# Shaping a minibinder against a Leptospira helix-turn-helix protein

The target, a DNA-binding helix-turn-helix protein from Leptospira, or possibly one domain of it: MKEKIEKILVKFELTQKALAQRIGVSQGNISDLFKGRTKALSFDAIHRLISEFDINPAWLFDIVGDDLMILSPKKIRDKQKKEVVEEFGILGKINTRPVLKEIVHSLVKMNDLKLEKVRVFIKEILS

The starting minibinder, 68 residues long: SLEPFKRAILDAMSSDDPQVVLNKLKEVKRQVEEKYPGSDDEQVQKILYAIDVMMKMAQEELAELANN

Folding the sequences together gives this model.
């Protein structure tokens, strides 16, 4: 496990602290792995590691070699393409409706607390 | 050896359907446990843990599809 984590740190130019923050663990948990005090990260940490960095889980568990460390480009492109297509559909609808466009521009400027109030109001209108 | 199980895991992960992925991984796990019941071997435990991680990923993908 630590050899795989070392390769991730090098690939993404991360410190142990930065990696720990990205996957929601303490720096001590990462340090313990490198010092040999633990054999592996928790199940949730490994899942977060895979999802945050598009890691191929087959590489992580020694099923495939280092040339396949990252998920295949096709799987990454398919994920990104689906997200882009969904966003373009929404953007097109916004741009063709002037009142909706004005509302969206106002919403983008709001903090999360104000957005929550708007969400509640919209739910009341739609009920 | 564990090579047939590694190939079966790769076959499972090649599917675009997370339900197919989950079903195939369940079968590979059953086969490993059948061949190596109660094994403390480090390599067997690593394979079983890897299957569990990949199954959880497929289950979460299915949960996302069900919520959308």
């Amino acid at each position: 496990m630590k050899e795989k984590i070392e390769k991730i740190l090098v690939k993404f130019e991360l410190t142990q602290k930065a990696l720990a923050q990205r996957i929601g663990v303490s720096q001590g948990n990462i340090s313990d792995l490198f010092k040999g005090r633990t054999k592996a990260l928790s199940f949730d940490a490994i899942h977060r590691l895979i999802s945050e960095f598009d890691i191929n889980p087959a590489w992580l568990f020694d099923i495939v070699g280092d040339d396949l460390m990252i998920l295949s480009p096709k799987k990454i492109r398919d994920k990104q393409k689906k997200e882009v297509v969904e966003e373009f559909g929404i953007l097109g609808k916004i741009n063709t409706r002037p009142v909706l466009k004005e509302i969206v521009h106002s919403l983008v400027k709001m903090n999360d607390l104000k957005l929550e109030k708007v969400r509640v109001f919209i739910k009341e209108i739609l009920s | 050896s564990l090579e047939p199980f590694k190939r079966a895991i790769l076959d499972a992960m090649s599917s675009d359907d997370p339900q197919v992925v989950l079903n195939k991984l369940k079968e590979v796990k059953r086969q490993v446990e059948e061949k190596y019941p109660g094994s403390d071997d480090e390599q067997v435990q690593k394979i079983l843990y890897a299957i569990d991680v990949m199954m959880k990923m497929a289950q979460e993908e299915l949960a996302e599809l069900a919520n959308n």

The site on the target is mostly helical. F43, I46, I50, P57 and F61 form a hydrophobic patch, with H47 and D44 alongside. A loop carrying D62, I63 and V64 follows, and beyond it lies a helix rich in charged residues.

The starting binder lays helix 3 across the patch. Its Y49, A50, V53, M54 and M57 supply nonpolar contacts, K46 and K56 form salt bridges, and E60 hydrogen-bonds to target H47. From binder helix 1, K6, I9 and L10 gather around target I63, while M13 makes a backbone hydrogen bond to target K75.

All structures and outcomes here are computed predictions, and no binding was measured. Each design is made from the best design so far and compared with it, and mutation positions always refer to the binder.

## The rim of the patch and the target loop

The first design changes K to F at position 56, in helix 3, and is predicted to boost binding. The lysine lies against target F43 and forms a salt bridge with target D44. Phenylalanine gives up that bridge but touches both F43 and H47 of the target. Nearby, binder Y49 gains contact with target A40 and binder D52 with target F43, while binder E60 loses its hydrogen bond.

An exposed salt bridge competes with water and is often worth little, so a ring that covers aromatic neighbors is plausibly the better use of this position. F56 is carried forward.

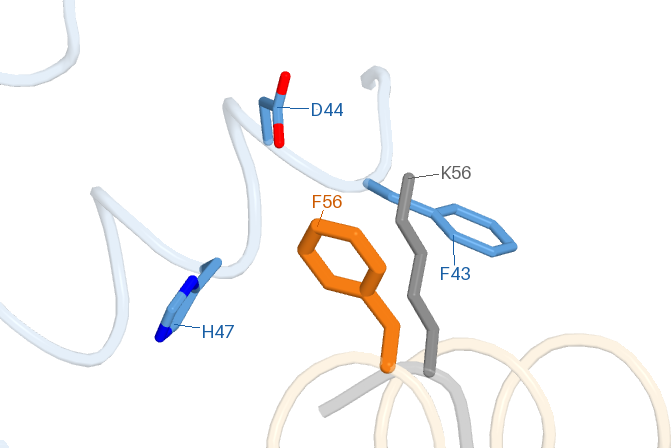
K to F at position 56, with the old side chain in gray, the new one in orange, and target F43, D44 and H47 in blue. In every panel, a dashed line is a polar contact in that particular model; the text goes by what most predictions agree on, which may be fewer bonds.

With L to M at position 10, in helix 1, predicted affinity falls. Leucine rests on I63 and V64 of the target loop, whereas the methionine variant cannot be placed on the target with confidence. Both side chains are hydrophobic, so the longer reach or greater flexibility of methionine may be the difficulty. L10 stays.

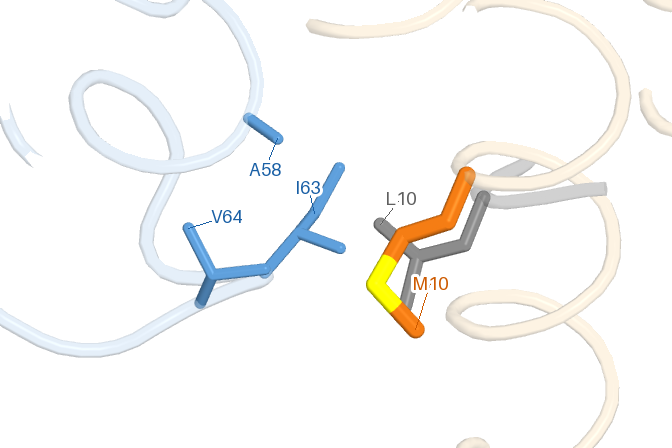
L to M at position 10, beside target A58, I63 and V64.

Changing E to T at position 60, in helix 3, leaves computed binding about the same. Glutamate touches target H47, and so does threonine. Since the glutamate has no hydrogen bond to H47 in this background, its charge probably contributes little that a small neutral side chain cannot replace. The binder keeps E60.

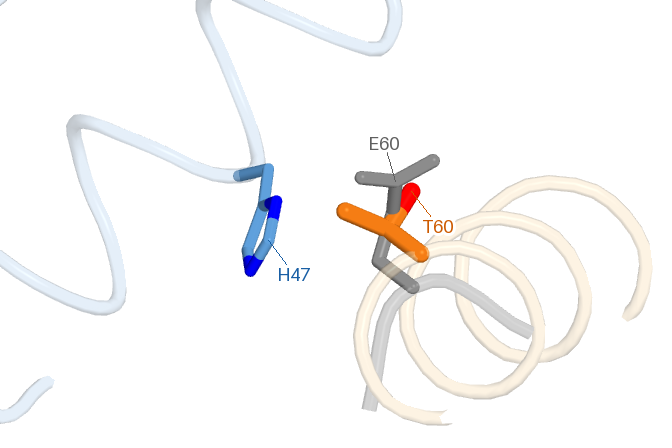
E to T at position 60, next to target H47.

The next design combines I to V at position 9, E to Y at position 60 and E to R at position 61, and it ranks lower. Beforehand, binder I9 in helix 1 contacts target I63, while in helix 3, E60 touches target H47 and E61 pairs with target K82. The variant has no reliable pose. Arginine could be repelled by K82, and valine could cover I63 less well, but the three effects cannot be separated. None of the mutations is kept.

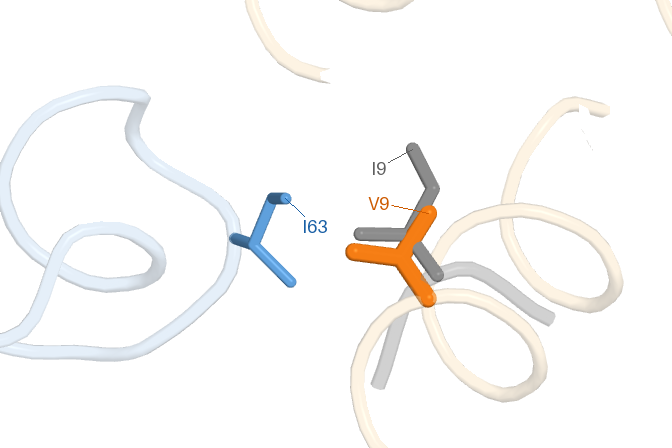
I to V at position 9, shown with target I63.

## The center of the patch and its aromatic neighbors

V to M at position 53, in the middle of helix 3, makes predicted binding much stronger. Valine contacts target F43, I46 and F61. Methionine retains these and extends to target H47 and I50. Binder E60 also recovers its hydrogen bond to H47, although binder Y49 loses its contact with target A40 and its hydrogen bond to the backbone of target L41, and binder D52 leaves target F43.

The likely explanation is that valine is too short to fill this part of the interface, while an unbranched, flexible side chain can follow the contours of the patch. The best design so far now carries M53 and F56.

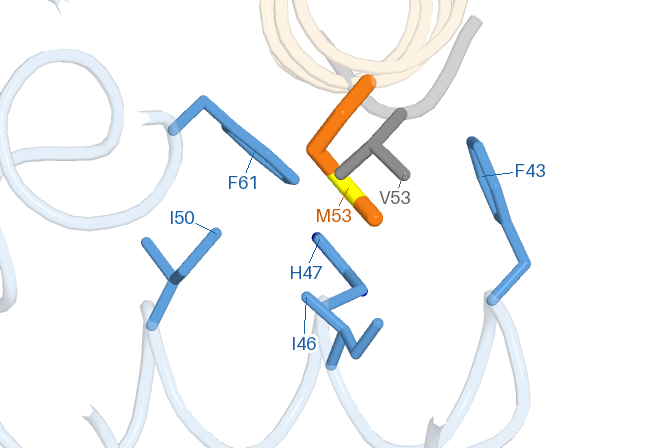
V to M at position 53, among target F43, I46, H47, I50 and F61.

When the mutation is F to E at position 56, computed binding goes down sharply. The phenylalanine ring lies against target F43 and H47, and without it no dependable complex emerges. Glutamate offers little nonpolar surface and would bring a negative charge near target D44, the partner of the original lysine. Either feature could be costly.

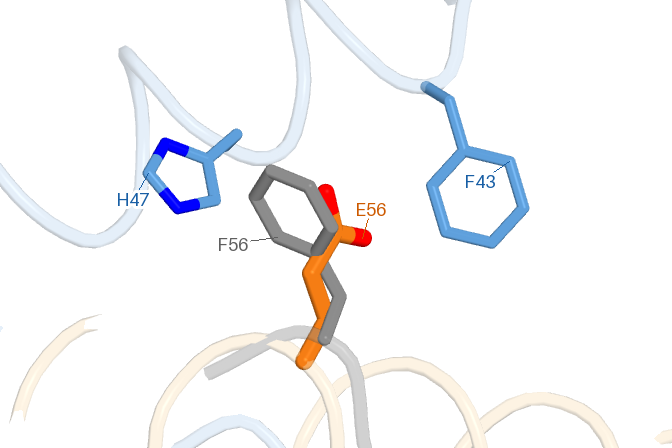
F to E at position 56, with target F43 and H47.

A design with M to Y at position 53 ranks far lower. Tyrosine touches the same target residues as methionine and even adds a hydrogen bond to H47. Around it, binder Y49 regains its bond to the target L41 backbone, binder D52 returns to target F43, and binder M54 reaches target I63. However, binder M57 loses target I50, and binder E60 loses its hydrogen bond to H47.

A rigid ring may force its neighbors into a poorer arrangement where methionine adapts to them. Touching the same residues does not guarantee an equally good fit, and M53 is retained.

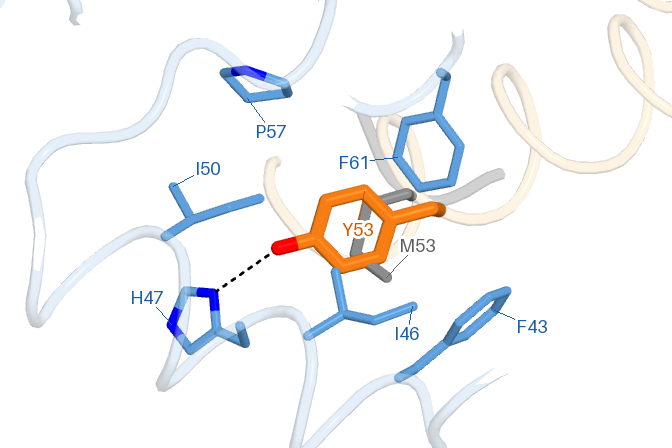
M to Y at position 53, surrounded by target F43, I46, H47, I50, P57 and F61.

M to R at position 53 is predicted to diminish binding greatly. The variant yields no trustworthy pose to compare with the seat of methionine in the patch. Arginine is also long and flexible, but its charged tip would have to shed water among largely nonpolar target residues. Taken together, the variants suggest that this position needs length, flexibility and hydrophobicity at once, so methionine remains.

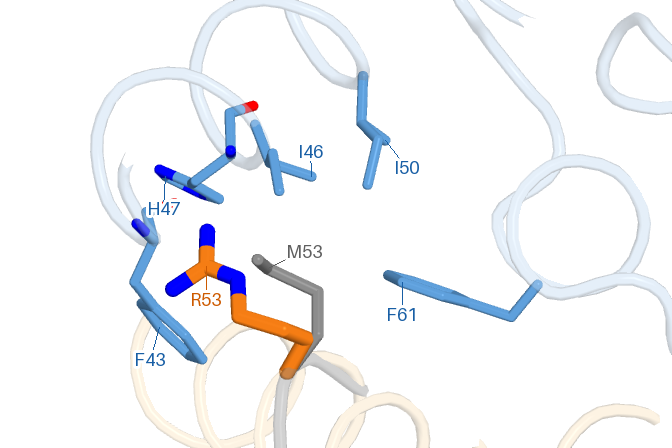
M to R at position 53, with the variant laid onto the earlier design's pose beside target F43, I46, H47, I50 and F61.

## The flanks of the patch and the charged helix

After K to V at position 6, in helix 1, predicted affinity falls steeply. Lysine and valine both contact target I63. Elsewhere, binder M13 loses contact with target P57, and binder D16 gains a salt bridge to target R77. These changes do not readily explain so large a drop. Valine branches close to the backbone and is less suited to a helix, which may contribute. K6 is kept.

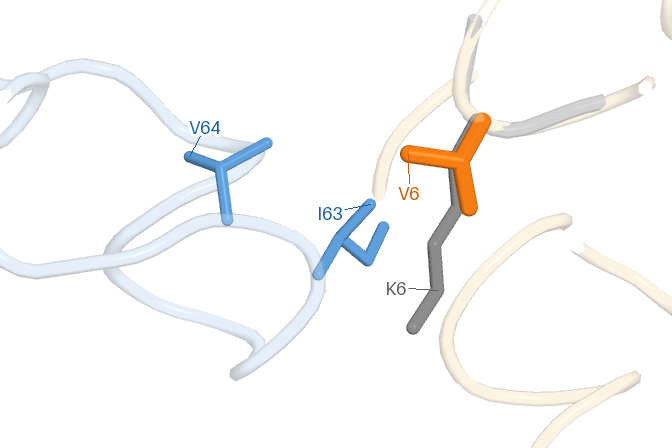
K to V at position 6, with the old binder laid onto the new pose near target I63 and V64.

Three mutations in helix 3 come together next: K to M at position 46, Y to R at position 49 and M to W at position 57. Predicted binding is much weaker. In the best design so far, K46 forms a salt bridge with target D62, Y49 covers target F43, I46 and F61, and M57 sits on target I50 and P57.

The variant's placement is too uncertain to read. A lost charge pair, a new charge beside the patch and crowding by tryptophan are all possible causes, and the whole set is discarded.

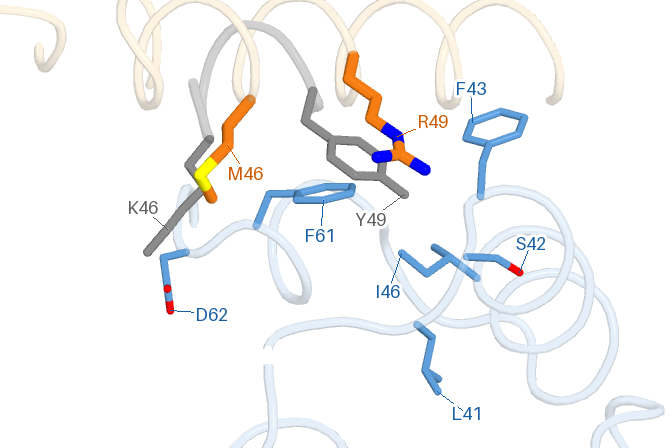
Y to R at position 49 and K to M at position 46, with target L41, S42, F43, I46, F61 and D62.

D to N at position 16, in a binder loop, ranks lower. Aspartate forms a salt bridge with target K74 while sitting close to the like charge of target D78. Neutral asparagine has neither interaction and only grazes target R77 and Q80. Binder M13 also trades target P57 for P73, and binder E61 gains a bridge to target R77. The attraction to K74 seems to outweigh the repulsion from D78, and D16 stays.

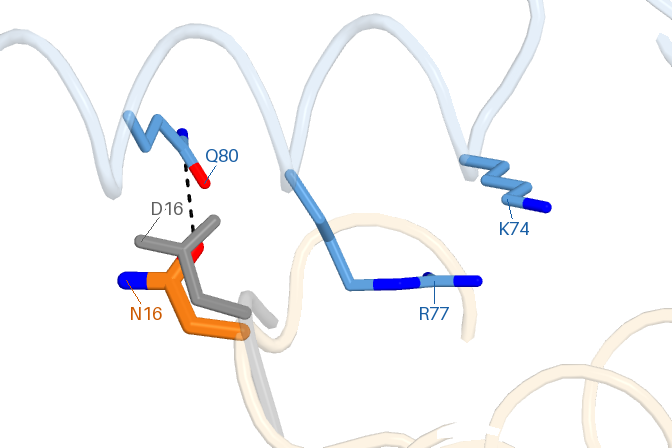
D to N at position 16, near target K74, R77 and Q80.

With F to D at position 56, computed binding again goes down by a wide margin. The ring that meets target F43 and H47 is gone, and the prediction settles on no convincing arrangement. Aspartate thus behaves like the longer glutamate, suggesting that an acid of either length is a poor substitute for aromatic contact. The mutation is dropped.

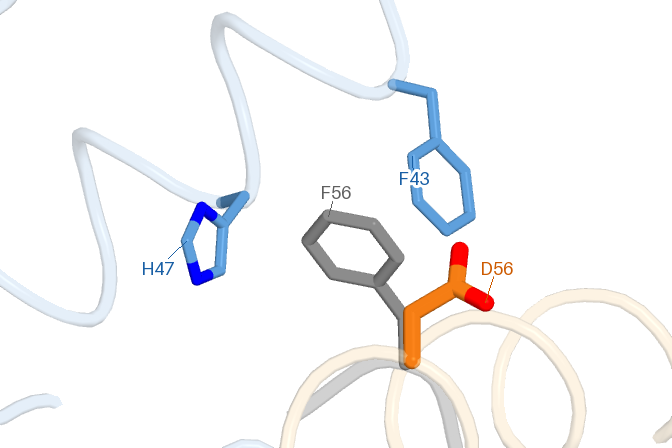
F to D at position 56, with the variant laid onto the earlier design's pose next to target F43 and H47.

M to K at position 54, in helix 3, leaves predicted affinity essentially unchanged. Methionine rests on target P57, whereas lysine merely brushes target L71, and the binder shifts on the target. Binder I9 and L10 leave target I63, and binder M53 leaves target F61. In exchange, binder L10 and S14 meet target I76, and S14 makes a backbone hydrogen bond to target R77.

The new contacts appear to offset the lost ones, so a similar ranking can conceal a different interface. M54 remains in place.

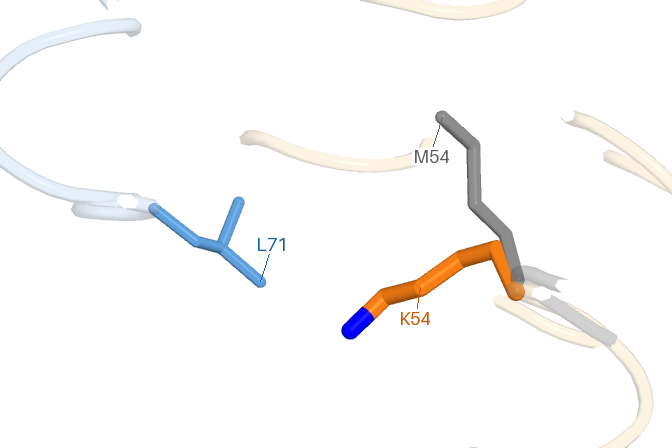
M to K at position 54, with the old binder laid onto the new pose and target L71 drawn.

## Around target F61 and the edges of the site

A to Y at position 50, in helix 3, is predicted to diminish binding severely. The alanine methyl group sits directly against target F61, and the tyrosine variant finds no well-defined pose. Where so short a side chain already reaches the target, there is probably no room for a large ring without pushing the helix away. Tyrosine is not adopted.

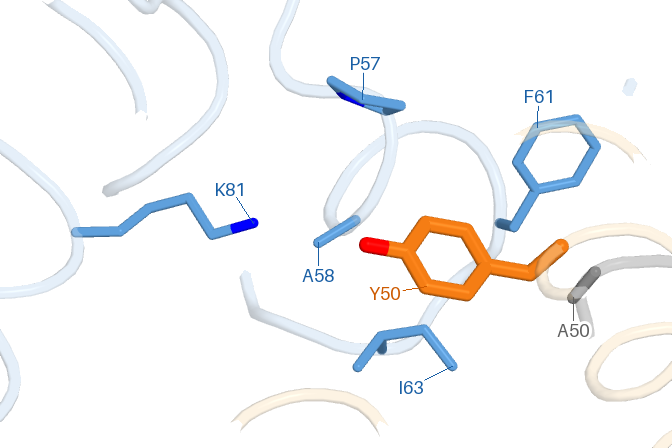
A to Y at position 50, with target P57, A58, F61, I63 and K81.

A design combining K to E at position 6, K to E at position 46 and E to D at position 61 ranks about the same. Binder E6 touches target I63 as lysine does. E46 loses the salt bridge to target D62 and has no lasting partner, while D61 replaces a glancing contact with target K82 by a bridge to target K75. Binder Y49 adds a hydrogen bond to the target F43 backbone, and binder E60 leans on target H47.

Losses and gains may cancel, so no single mutation can be called neutral. Still, a positive charge does not seem essential at position 6 or 46. The set is not carried forward.

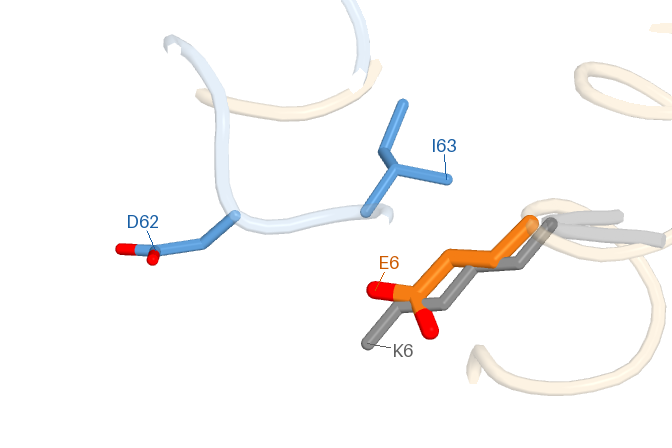
K to E at position 6, beside target D62 and I63.

For Y to W at position 49, in helix 3, predicted binding is weaker. Tyrosine contacts target F43, I46 and F61. Tryptophan holds on to I46 and F61 but exchanges F43 for target A40. The larger ring presumably fits this edge of the patch less comfortably, despite its extra hydrophobic surface, and it is set aside.

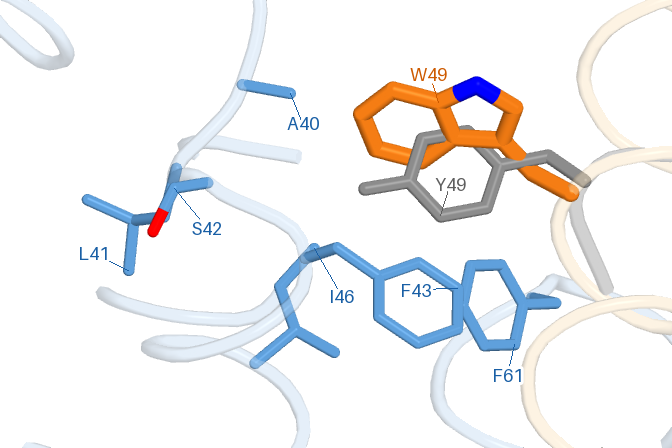
Y to W at position 49, with target A40, L41, S42, F43, I46 and F61.

F to T at position 56 makes predicted affinity fall a long way. Threonine still touches target F43 but does not reach target H47 as phenylalanine does. Because threonine is neutral, charge repulsion cannot account for every loss at this position. The missing ring is the more likely common cause, and F56 is retained.

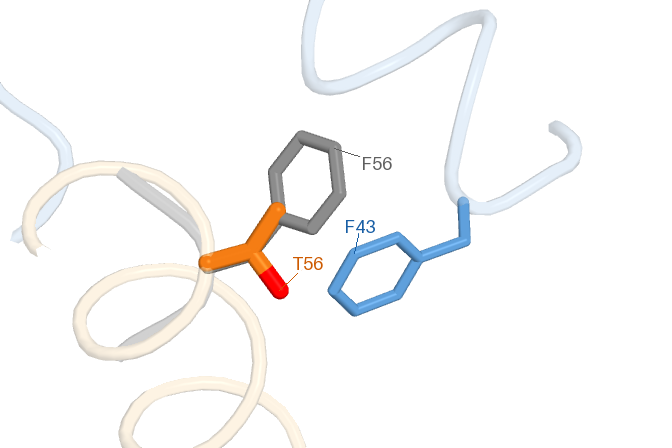
F to T at position 56, with the old binder laid onto the new pose beside target F43.

With N to Y at position 68, the binder's C-terminal residue, computed binding goes down. Asparagine has no persistent contact with the target. Tyrosine lies against target E86, and binder E64 now comes close to that same acidic residue. Repulsion between the glutamates may cost more than the peripheral contact returns. N68 stays.

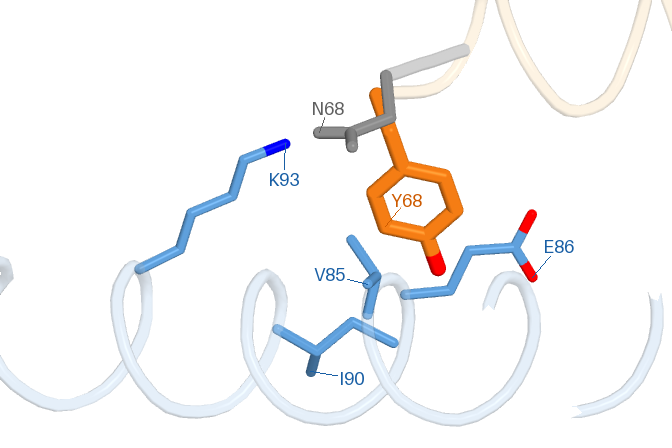
N to Y at position 68, near target V85, E86, I90 and K93.

Another design combines L to V at position 10, Y to Q at position 49 and A to G at position 50, and predicted affinity rises. In helix 1, V10 only skims target I63 and V64, where leucine makes fuller contact. In helix 3, Q49 keeps target F61 but gives up F43 and I46, and G50 scarcely meets F61. Binder M13 also loses target P57.

The contacts become lighter, so they do not explain the gain. Smaller side chains may let the helices settle more comfortably, which would agree with the losses for longer or bulkier residues at these positions. No mutation can be credited alone, and all three are carried forward.

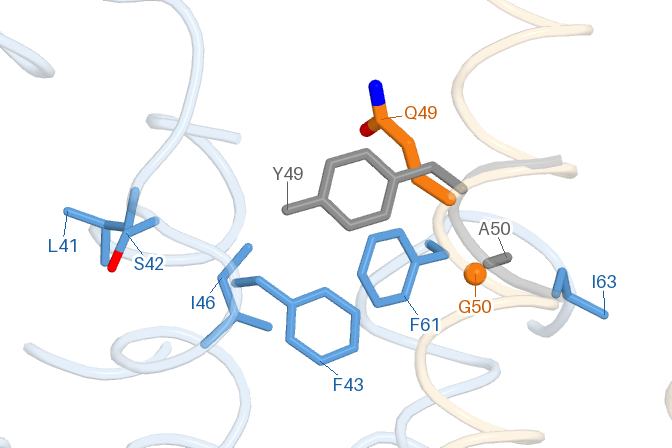
Y to Q at position 49 and A to G at position 50, with target L41, S42, F43, I46, F61 and I63.

## The whole interface

The best design overall carries V10, Q49, G50, M53 and F56. It ranks far higher than the starting binder, and its interface is predicted with confidence.

Its sequence: SLEPFKRAIVDAMSSDDPQVVLNKLKEVKRQVEEKYPGSDDEQVQKILQGIDMMMFMAQEELAELANN

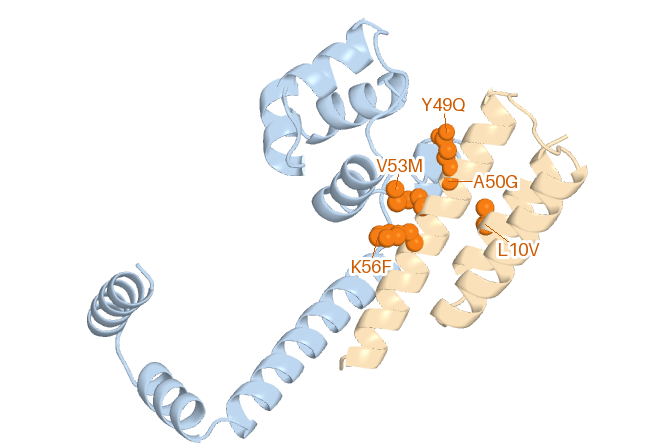
The whole final complex, with the target in pale blue, the binder in pale orange and the side chains that differ from the start as orange spheres.

The predictions favor a binder anchored by helix 3 on the target's hydrophobic patch. Position 53 does best with methionine, a long, flexible, nonpolar side chain that spans target F43, I46, H47, I50 and F61. Position 56 does best with an aromatic ring against target F43 and H47. Binder M54 and M57 extend this surface over target P57, while K6 and I9 hold helix 1 against target I63.

Around that core, the predictions favor an acid at position 16 to pair with target K74, and smaller residues at positions 10, 49 and 50 when introduced together. Binder K46, E60 and E61 make polar contacts with target D62, H47 and K82, respectively, but each can be replaced in some context with little change in predicted binding.

The substitutions to avoid, by these predictions, are a rigid ring or a positive charge at position 53, an acidic or small polar residue at 56, bulky rings such as tryptophan at 49 or tyrosine at 50, valine at 6, methionine at 10 and tyrosine at 68. Computed binding to this target is strongest when the center of the patch is well filled and the side chains facing its F61 edge stay modest in size.